Designing a minibinder against a Bacillales spore coat protein

The target is a spore coat protein from Bacillales.

Target sequence: MSSNKEESEHVLCGALVELKSFQDLLKDSPTKYFGNLLAKIVGTDTIPFFLITKTGDLLSLIDTDECFETNYFRVESIDREKCCTTISLLRPLDIEGNLCNSLCDVVRLEKSPTCKVVDLSSVCAIQPLDTKLLTRKIIIEPKW

Starting binder: NEKLRRYLRRLRRTRRLLRRRREEFKRIARSYPEDVSNEEKEEEVDRFFEKAENFYDKLIEFLGLVLRQ

Structure prediction before any mutation:
């Protein structure tokens, strides 16, 4: 027996667990050699996504150390019992390689070390960005 | 909410495209220089796409719950 709120939160948490799982396969395949192949075909070890709040807006978070704001996230870990998700912030870059605030100018995403914990109760949608895997050609820079 | 219904249709379309992409990835994997059998390559592709399809299944389920509110 679950309330609509608990049921939807459980489903969303489960979705993020699945996202983390296939993102991890891009990095850590059971066969050493094949893991590199999946990464080459997909072009990245990251499946970036937006979070859409209940007001219909894209969630925006700030990295105060690097002084950038972003809507682009990478899932890093999920606490399945509490449905708490740790995400990392991706740096949105334009064609010149500069940080940009406009969604229309973003051509690259760069990993950052900044992580945030997100309360999923305020989220009404996850929008994964299209990659070579998912139908569109978006350049995502994996950075080590 | 009409924006969310458009998003739901887009998710369903993407899920269908993933099923076709699975077969394409198997063809690509078979052409890759091999340390492993084609059967092992195809199993890895299947495992990856099963997870990706599960992700989209859960997103579609979630959006269905949101739309019922």
């Amino acid at each position: 027996m679950s309330s609509n709120k608990e049921e939807s939160e459980h489903v969303l948490c489960g979705a993020l667990v699945e996202l983390k799982s296939f993102q991890d396969l891009l990095k850590d395949s059971p066969t050493k050699y094949f893991g590199n192949l999946l990464a080459k075909i997909v072009g990245t070890d990251t499946i970036p996504f937006f979070l859409i709040t209940k007001t219909g807006d894209l969630l925006s978070l700030i990295d105060t150390d690097e002084c950038f704001e972003t809507n682009y996230f990478r899932v890093e870990s999920i606490d399945r019992e509490k449905c708490c998700t740790t995400i990392s912030l991706l740096r949105p870059l334009d064609i010149e390689g500069n940080l940009c605030n406009s969604l229309c100018d973003v051509v690259r995403l760069e990993k950052s070390p900044t992580c945030k914990v997100v309360d999923l109760s305020s989220v009404c949608a996850i929008q994964p960005l299209d990659t070579k895997l998912l139908t569109r050609k978006i350049i995502i820079e994996p950075k080590w | 909410n009409e924006k969310l219904r458009r998003y739901l249709r887009r998710l369903r379309r993407t899920r269908r495209l993933l099923r076709r992409r699975r077969e394409e990835f198997k063809r690509i994997a078979r052409s890759y220089p091999e340390d492993v059998s084609n059967e092992e390559k195809e199993e890895e592709v299947d495992r990856f796409f099963e997870k990706a399809e599960n992700f989209y299944d859960k997103l579609i389920e979630f959006l269905g719950l949101v739309l019922r509110q």

Every structure and binding outcome here is a computed prediction, with no affinity measurement behind it.

Round 1. What does p.Ala29Ile/p.Gln69Tyr do to the starting binder? Ala29, in its first helix, rests on target Phe34, while its terminal Gln69 grazes target Asn4.

Result: Predicted affinity falls, and the starting design remains the incumbent. The variant cannot be placed confidently on the target, so there are no reliable contacts to explain the decline.

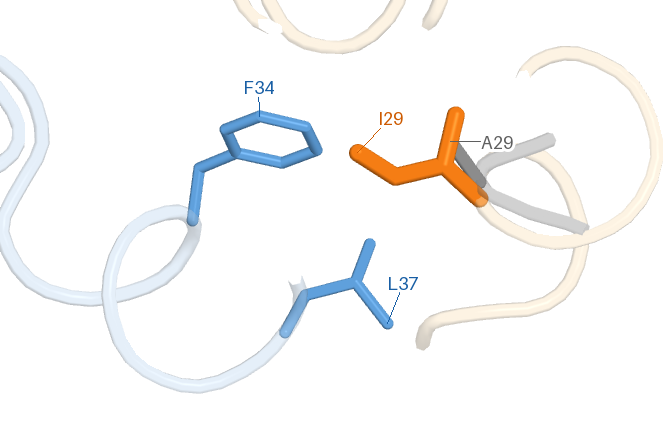
The p.Ala29Ile variant is laid onto the earlier pose near target Phe34 and Leu37, with the old side chain gray, the new one orange and target residues blue. In every panel, a dashed line is a polar contact in that particular model; a bond that most other predictions lack is treated as absent in the text.

Round 2. How does p.Phe48Tyr/p.Tyr56Glu fare? In the binder's second helix, Phe48 nestles among target Phe22, Leu25, Leu26, Leu38 and Leu133, and Tyr56 lies against target Pro128.

Result: The variant is predicted to bind worse and is dropped. It docks differently, with Tyr48 meeting target Ser29, Thr31, Leu37 and Leu38 and hydrogen-bonding to the Pro30 backbone. Binder Glu56 only brushes the target. Added polarity at either greasy site may be responsible.

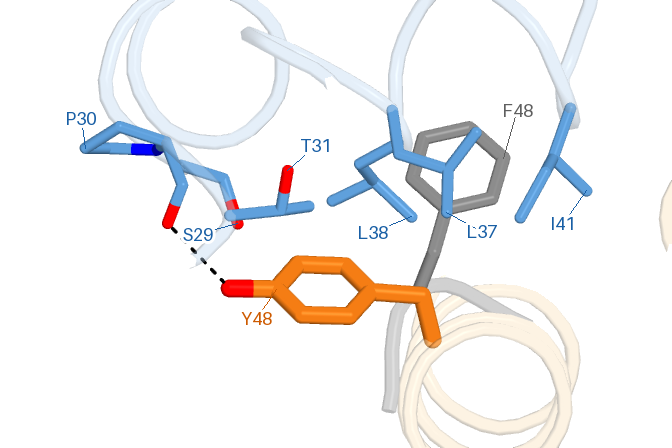
With the old binder laid onto the new pose, p.Phe48Tyr appears near target Ser29, Pro30, Thr31, Leu37 and Leu38.

Round 3. What follows from p.Phe62Trp/p.Gln69Lys? Binder Phe62, late in the second helix, contacts target Ser8, Val11, Leu12 and Cys124, and Gln69 still just reaches target Asn4.

Result: Predicted affinity is essentially unchanged, so the incumbent stays. Trp62 keeps the same partners and adds a hydrogen bond to the target's Cys124 backbone, while Lys69 finds no lasting contact. The site seems to have room for a larger ring.

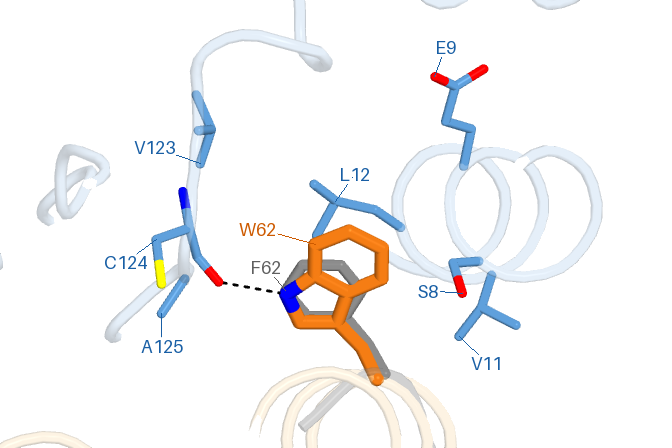
The p.Phe62Trp mutation is shown with target Ser8, Val11, Leu12 and Cys124.

Round 4. Where does p.Leu18Ile/p.Phe55Arg rank? Binder Leu18, in the first helix, touches target Leu134. Phe55, midway along the second, sits among target Ala15, Glu18, Leu19, Phe22 and Pro128.

Result: It ranks far lower and is discarded. No dependable pose emerges. Putting a charge into the largely nonpolar site around binder position 55 is a plausible cause, though the isoleucine may contribute.

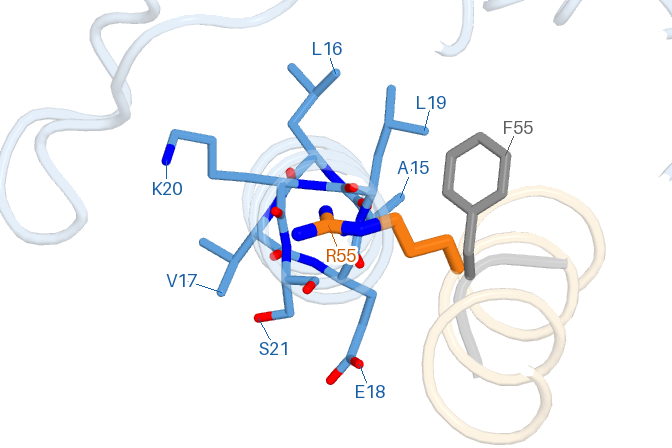
The p.Phe55Arg variant is laid onto the earlier pose beside target Ala15, Glu18 and Leu19.

Round 5. What happens with p.Glu44Leu/p.Arg47Glu, both in the binder's second helix? Glu44 hydrogen-bonds to target Ser29 and touches Pro30 and Phe34, while Arg47 skims target Leu25 and Pro30.

Result: Predicted affinity rises sharply, making this the new incumbent. Leu44 settles against target Phe34 and Leu38, Glu47 leans on target Leu25, and binder Tyr32 gains target Lys40 and Ile41. Leucine probably suits this oily patch better than a carboxylate, but neither mutation is tested alone.

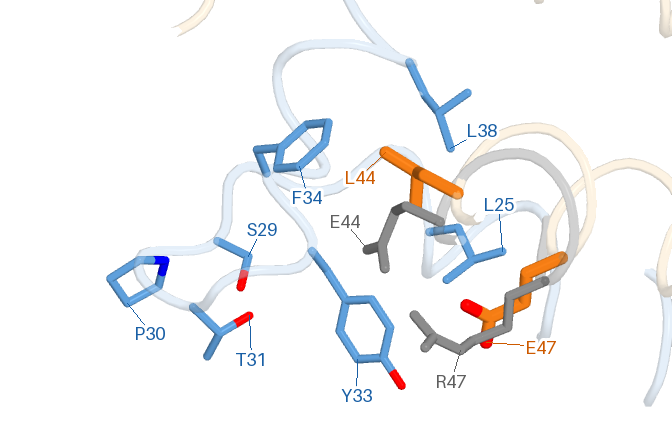
The p.Glu44Leu/p.Arg47Glu pair is shown with target Leu25, Ser29, Pro30, Phe34 and Leu38.

Round 6. How does p.Leu11Tyr/p.Lys58Leu compare with that design? Binder Leu11, in the first helix, is just within reach of target Pro128. Lys58, in the second, lies along target Gly14, Ala15 and Glu18.

Result: This is expected to be a stronger binder, and both mutations are kept. Tyr11 hydrogen-bonds to the backbone of target Ile126, and Leu58 covers target Val11, Gly14 and Ala15. The new bond could help, as could laying a hydrophobic side chain over these small, nonpolar residues.

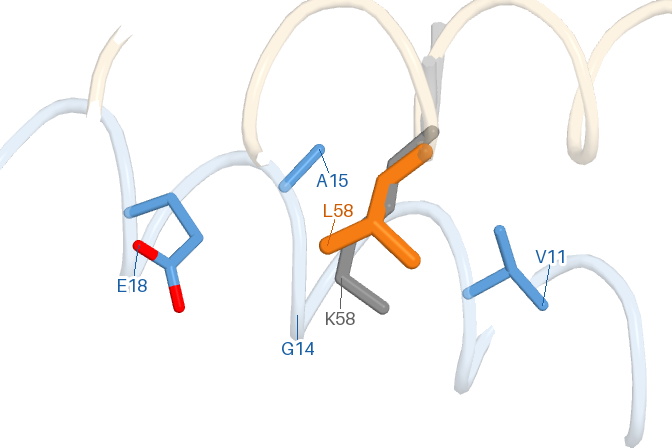
The p.Lys58Leu mutation is shown with target Val11, Gly14, Ala15 and Glu18.

Round 7. What is the effect of p.Tyr11Met/p.Glu61Asp? Binder Tyr11 makes that backbone bond to target Ile126, and Glu61, in the second helix, touches target Val11 near the like-charged Glu7.

Result: Predicted affinity decreases steeply, and the incumbent holds. Met11 lacks a hydroxyl and only grazes target Ile126, Gln127 and Pro128, while the shorter Asp61 scarcely reaches target Val11. The lost bond probably matters, although aspartate is also a poorer helix former.

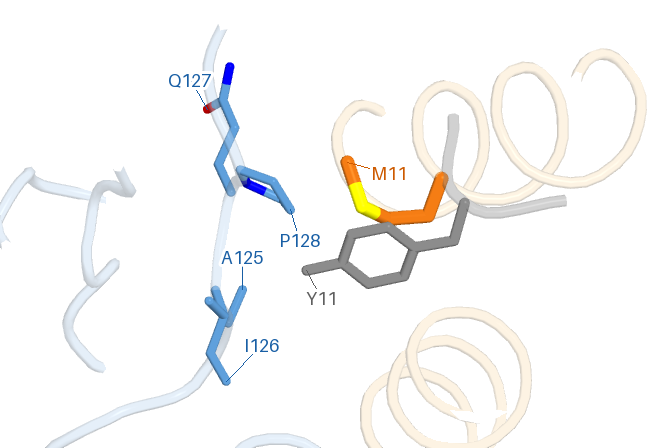
The p.Tyr11Met mutation is shown beside target Ile126, Gln127 and Pro128.

Round 8. What comes of p.Glu34Trp/p.Leu65Asn? Glu34, in the loop between the binder's helices, forms a salt bridge with target Lys40. Leu65, near the end of the second helix, rests on target Glu7 and Ser8.

Result: The variant ranks lower and is set aside. Trp34 contacts target Tyr33, Asn36 and Leu37, but Asn65 makes only faint contact with target Ser8 and Val11. The added surface apparently does not repay the lost salt bridge and leucine packing.

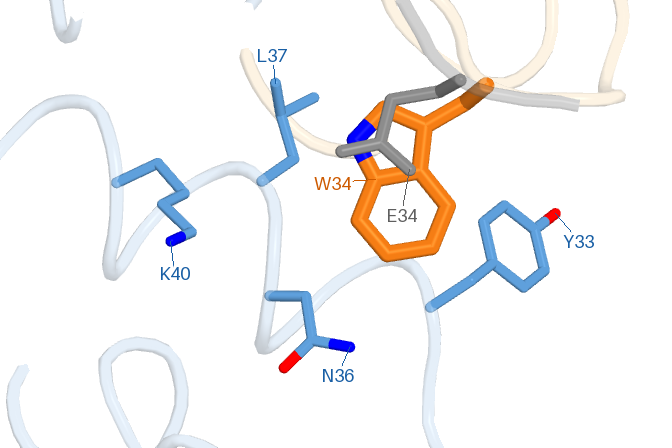
The p.Glu34Trp mutation is shown with target Tyr33, Asn36, Leu37 and Lys40.

Round 9. How does the binder respond to p.Val45Ala/p.Phe55Met in its second helix? Val45 brushes target Leu38, and Phe55 now contacts target Ala15, Leu19, Phe22 and Pro128.

Result: A weaker binder is expected, so neither mutation is kept. Ala45 has no steady partner, whereas Met55 retains the ring's neighbors and adds target Glu18. A flexible chain may fill this site less well than a ring, or trimming the valine may carry the cost.

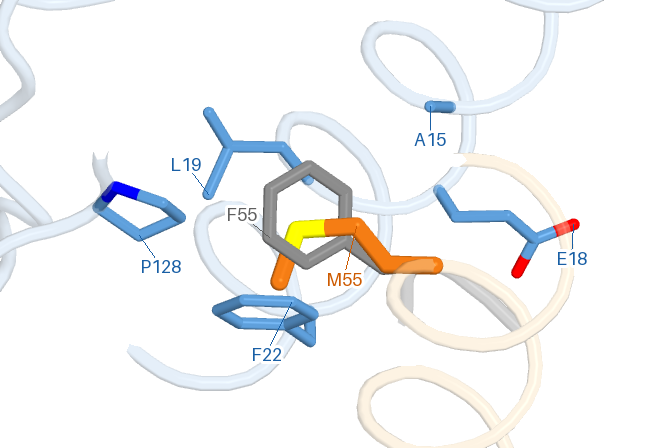
The p.Phe55Met mutation is shown among target Ala15, Glu18, Leu19, Phe22 and Pro128.

Round 10. What does p.Leu18Ile/p.Tyr32Ser bring? Binder Leu18 now skims target Leu133, and Tyr32, in the connecting loop, spreads over target Leu37, Lys40 and Ile41.

Result: Predicted affinity falls, leaving the incumbent in place. Ile18 makes no lasting contact, and Ser32 keeps only a light touch on target Leu37. Serine is probably too small to cover this patch, though p.Leu18Ile, present in round 4 as well, may share the blame.

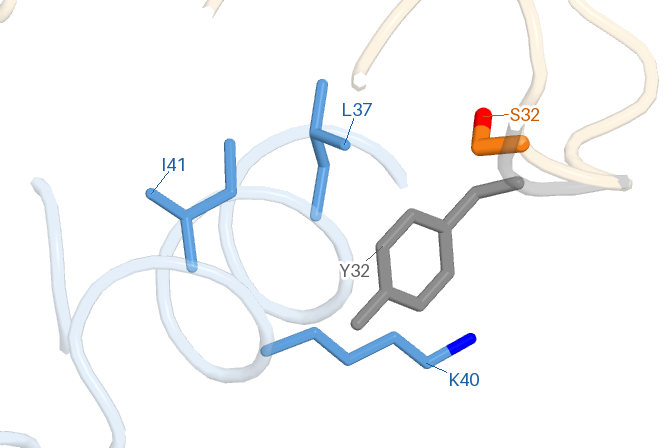
The p.Tyr32Ser mutation is shown with target Leu37, Lys40 and Ile41.

Round 11. What happens under p.Phe48Lys/p.Ala52Glu? Binder Phe48 occupies the hydrophobic cluster around target Phe22, Leu25, Leu26 and Leu38, and Ala52, one turn along, touches target Phe22.

Result: The variant is predicted to bind much worse and is rejected. The pose shifts, neither new side chain holds a contact, and binder Phe55 loses target Phe22. This greasy surface likely offers too little to compensate for burying charges.

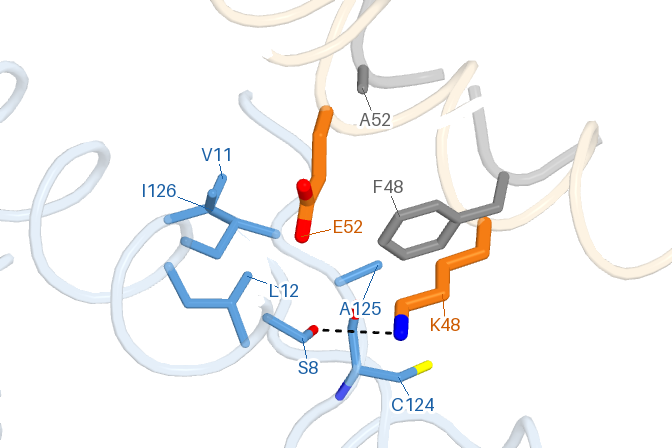
With the old binder laid onto the new pose, p.Phe48Lys/p.Ala52Glu is shown with target Ser8, Val11, Leu12, Cys124 and Ile126.

Round 12. Where does p.Ala52Gln/p.Leu63Ser land? Binder Ala52 rests on target Phe22, and Leu63, further along the second helix, has a glancing contact with target Cys124.

Result: Predicted affinity increases, and the variant becomes the incumbent. Gln52 stays on target Phe22, while Ser63 has no steady partner. Elsewhere, binder Leu65 gains target Val11 and binder Gln69 hydrogen-bonds to target Ser8. The helix end may seat better, but the mutated residues' own contacts do not explain the gain.

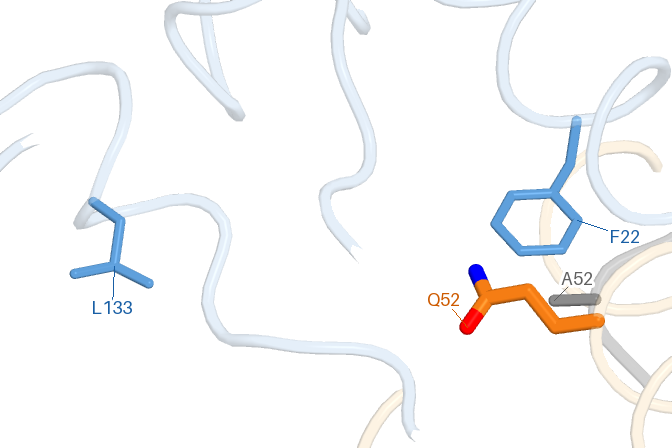
The p.Ala52Gln mutation is shown near target Phe22 and Leu133.

Round 13. How does p.Ala29Phe/p.Phe62Ser perform? Binder Ala29 now lightly touches target Leu37 and Ile41, and Phe62 sits against target Ser8, Leu12 and Cys124.

Result: It ranks much lower and goes no further. Phe29 reaches target Phe34, Leu37, Leu38 and Ile41, but binder Tyr32 loses target Lys40 and Ile41. Ser62 hydrogen-bonds to target Ser8 and touches Val11 and Leu12, giving up Cys124. Crowding at one site and a missing ring at the other could both outweigh the new contacts.

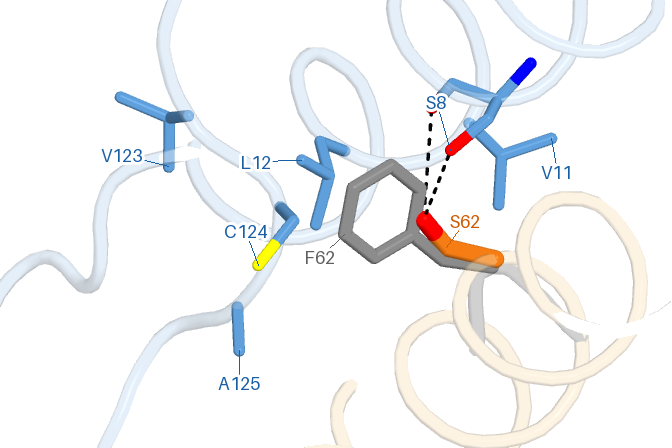
The p.Phe62Ser mutation is shown with target Ser8, Val11, Leu12 and Cys124.

Round 14. What does p.Phe55Tyr/p.Gln69Met do? Binder Phe55 contacts target Ala15, Leu19, Phe22 and Pro128, and Gln69 hydrogen-bonds to target Ser8.

Result: The variant is predicted to bind about as well, and the incumbent is retained. Tyr55 keeps the ring's partners except target Pro128, while Met69 lies against target Asn4 and Lys5. Unlike the arginine and methionine variants at binder position 55, this one holds its rank, suggesting a preference for an aromatic ring.

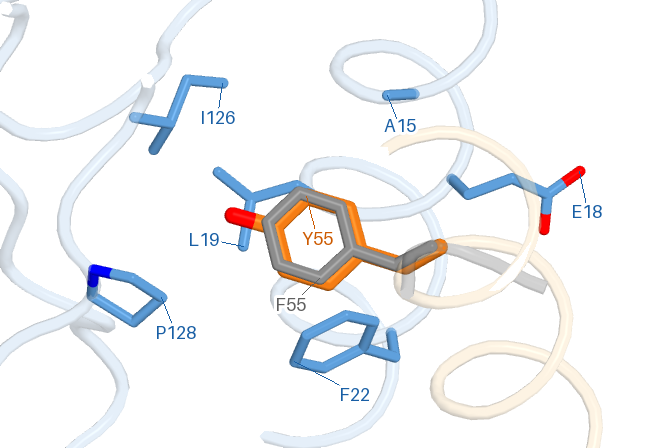
The p.Phe55Tyr mutation is shown with target Ala15, Leu19, Phe22 and Pro128.

Round 15. What follows from p.Ala29Asn/p.Asp35Met? Binder Ala29 grazes target Leu37 and Ile41, while Asp35, in the connecting loop, has no regular target partner.

Result: Predicted affinity decreases, so both are dropped. Asn29 presses on target Leu37, and Met35 also finds no partner. Binder Tyr32 loses target Ile41, and binder Glu34 loses its salt bridge to target Lys40. A larger residue at position 29 may unsettle the neighboring loop, though each such replacement comes with a second mutation.

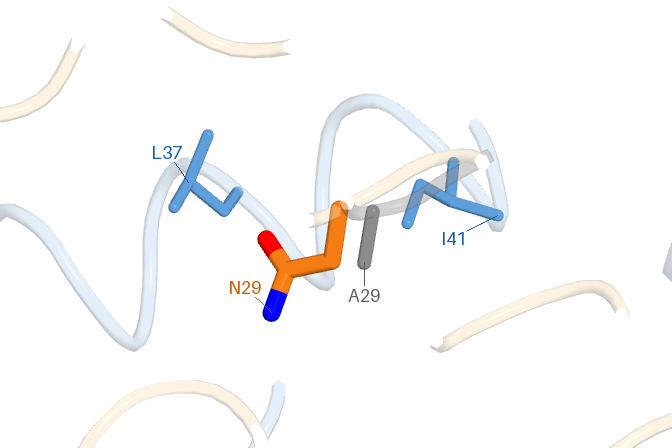
The p.Ala29Asn mutation is shown beside target Leu37 and Ile41.

Round 16. How does p.Phe25Tyr/p.Glu61Lys compare? Binder Phe25, in the first helix, lies on target Ile41 and Val42, and Glu61 touches target Val11 close to Glu7.

Result: Predicted affinity stays roughly level, and the incumbent stands. Tyr25 keeps target Ile41 but loses Val42, and Lys61 still contacts target Val11. Removing the like-charge pairing brings no net gain, so it may be a minor liability.

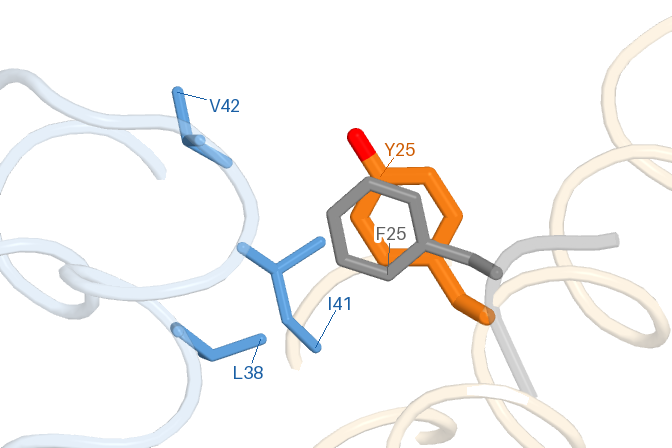
The p.Phe25Tyr mutation is shown with target Leu38, Ile41 and Val42.

The best design is the incumbent from round 12, carrying p.Leu11Tyr/p.Glu44Leu/p.Arg47Glu/p.Ala52Gln/p.Lys58Leu/p.Leu63Ser. Its interface is confidently modelled, and it is predicted to bind far better than the starting binder.

Final binder: NEKLRRYLRRYRRTRRLLRRRREEFKRIARSYPEDVSNEEKEELVDEFFEKQENFYDLLIEFSGLVLRQ

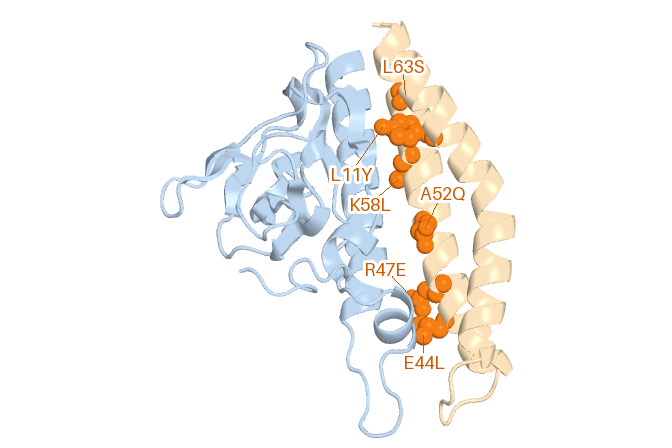
The whole final complex shows the target in pale blue and the binder in pale orange, with side chains that differ from the start as orange spheres.

Bearing in mind that all mutations come in pairs, the predictions favor a hydrophobic stripe along the binder's second helix. That means leucine at 44 against target Phe34 and Leu38, phenylalanine at 48 in the cluster around target Phe22, and leucines at 58 and 65 near target Val11. They also favor aromatic rings at binder position 55, beside target Ala15 and Leu19, and at 62, beside target Leu12 and Cys124.

Around that stripe, the predictions favor binder Tyr11 bonding to the target's Ile126 backbone, binder Tyr32 covering target Leu37 and Ile41, and binder Glu34 pairing with target Lys40. Neutral glutamine suits binder position 52, and position 69 appears forgiving of lysine or methionine. They argue against charges at binder positions 48 and 55, serine in place of the rings at 32 and 62, and enlarging the binder's Ala29.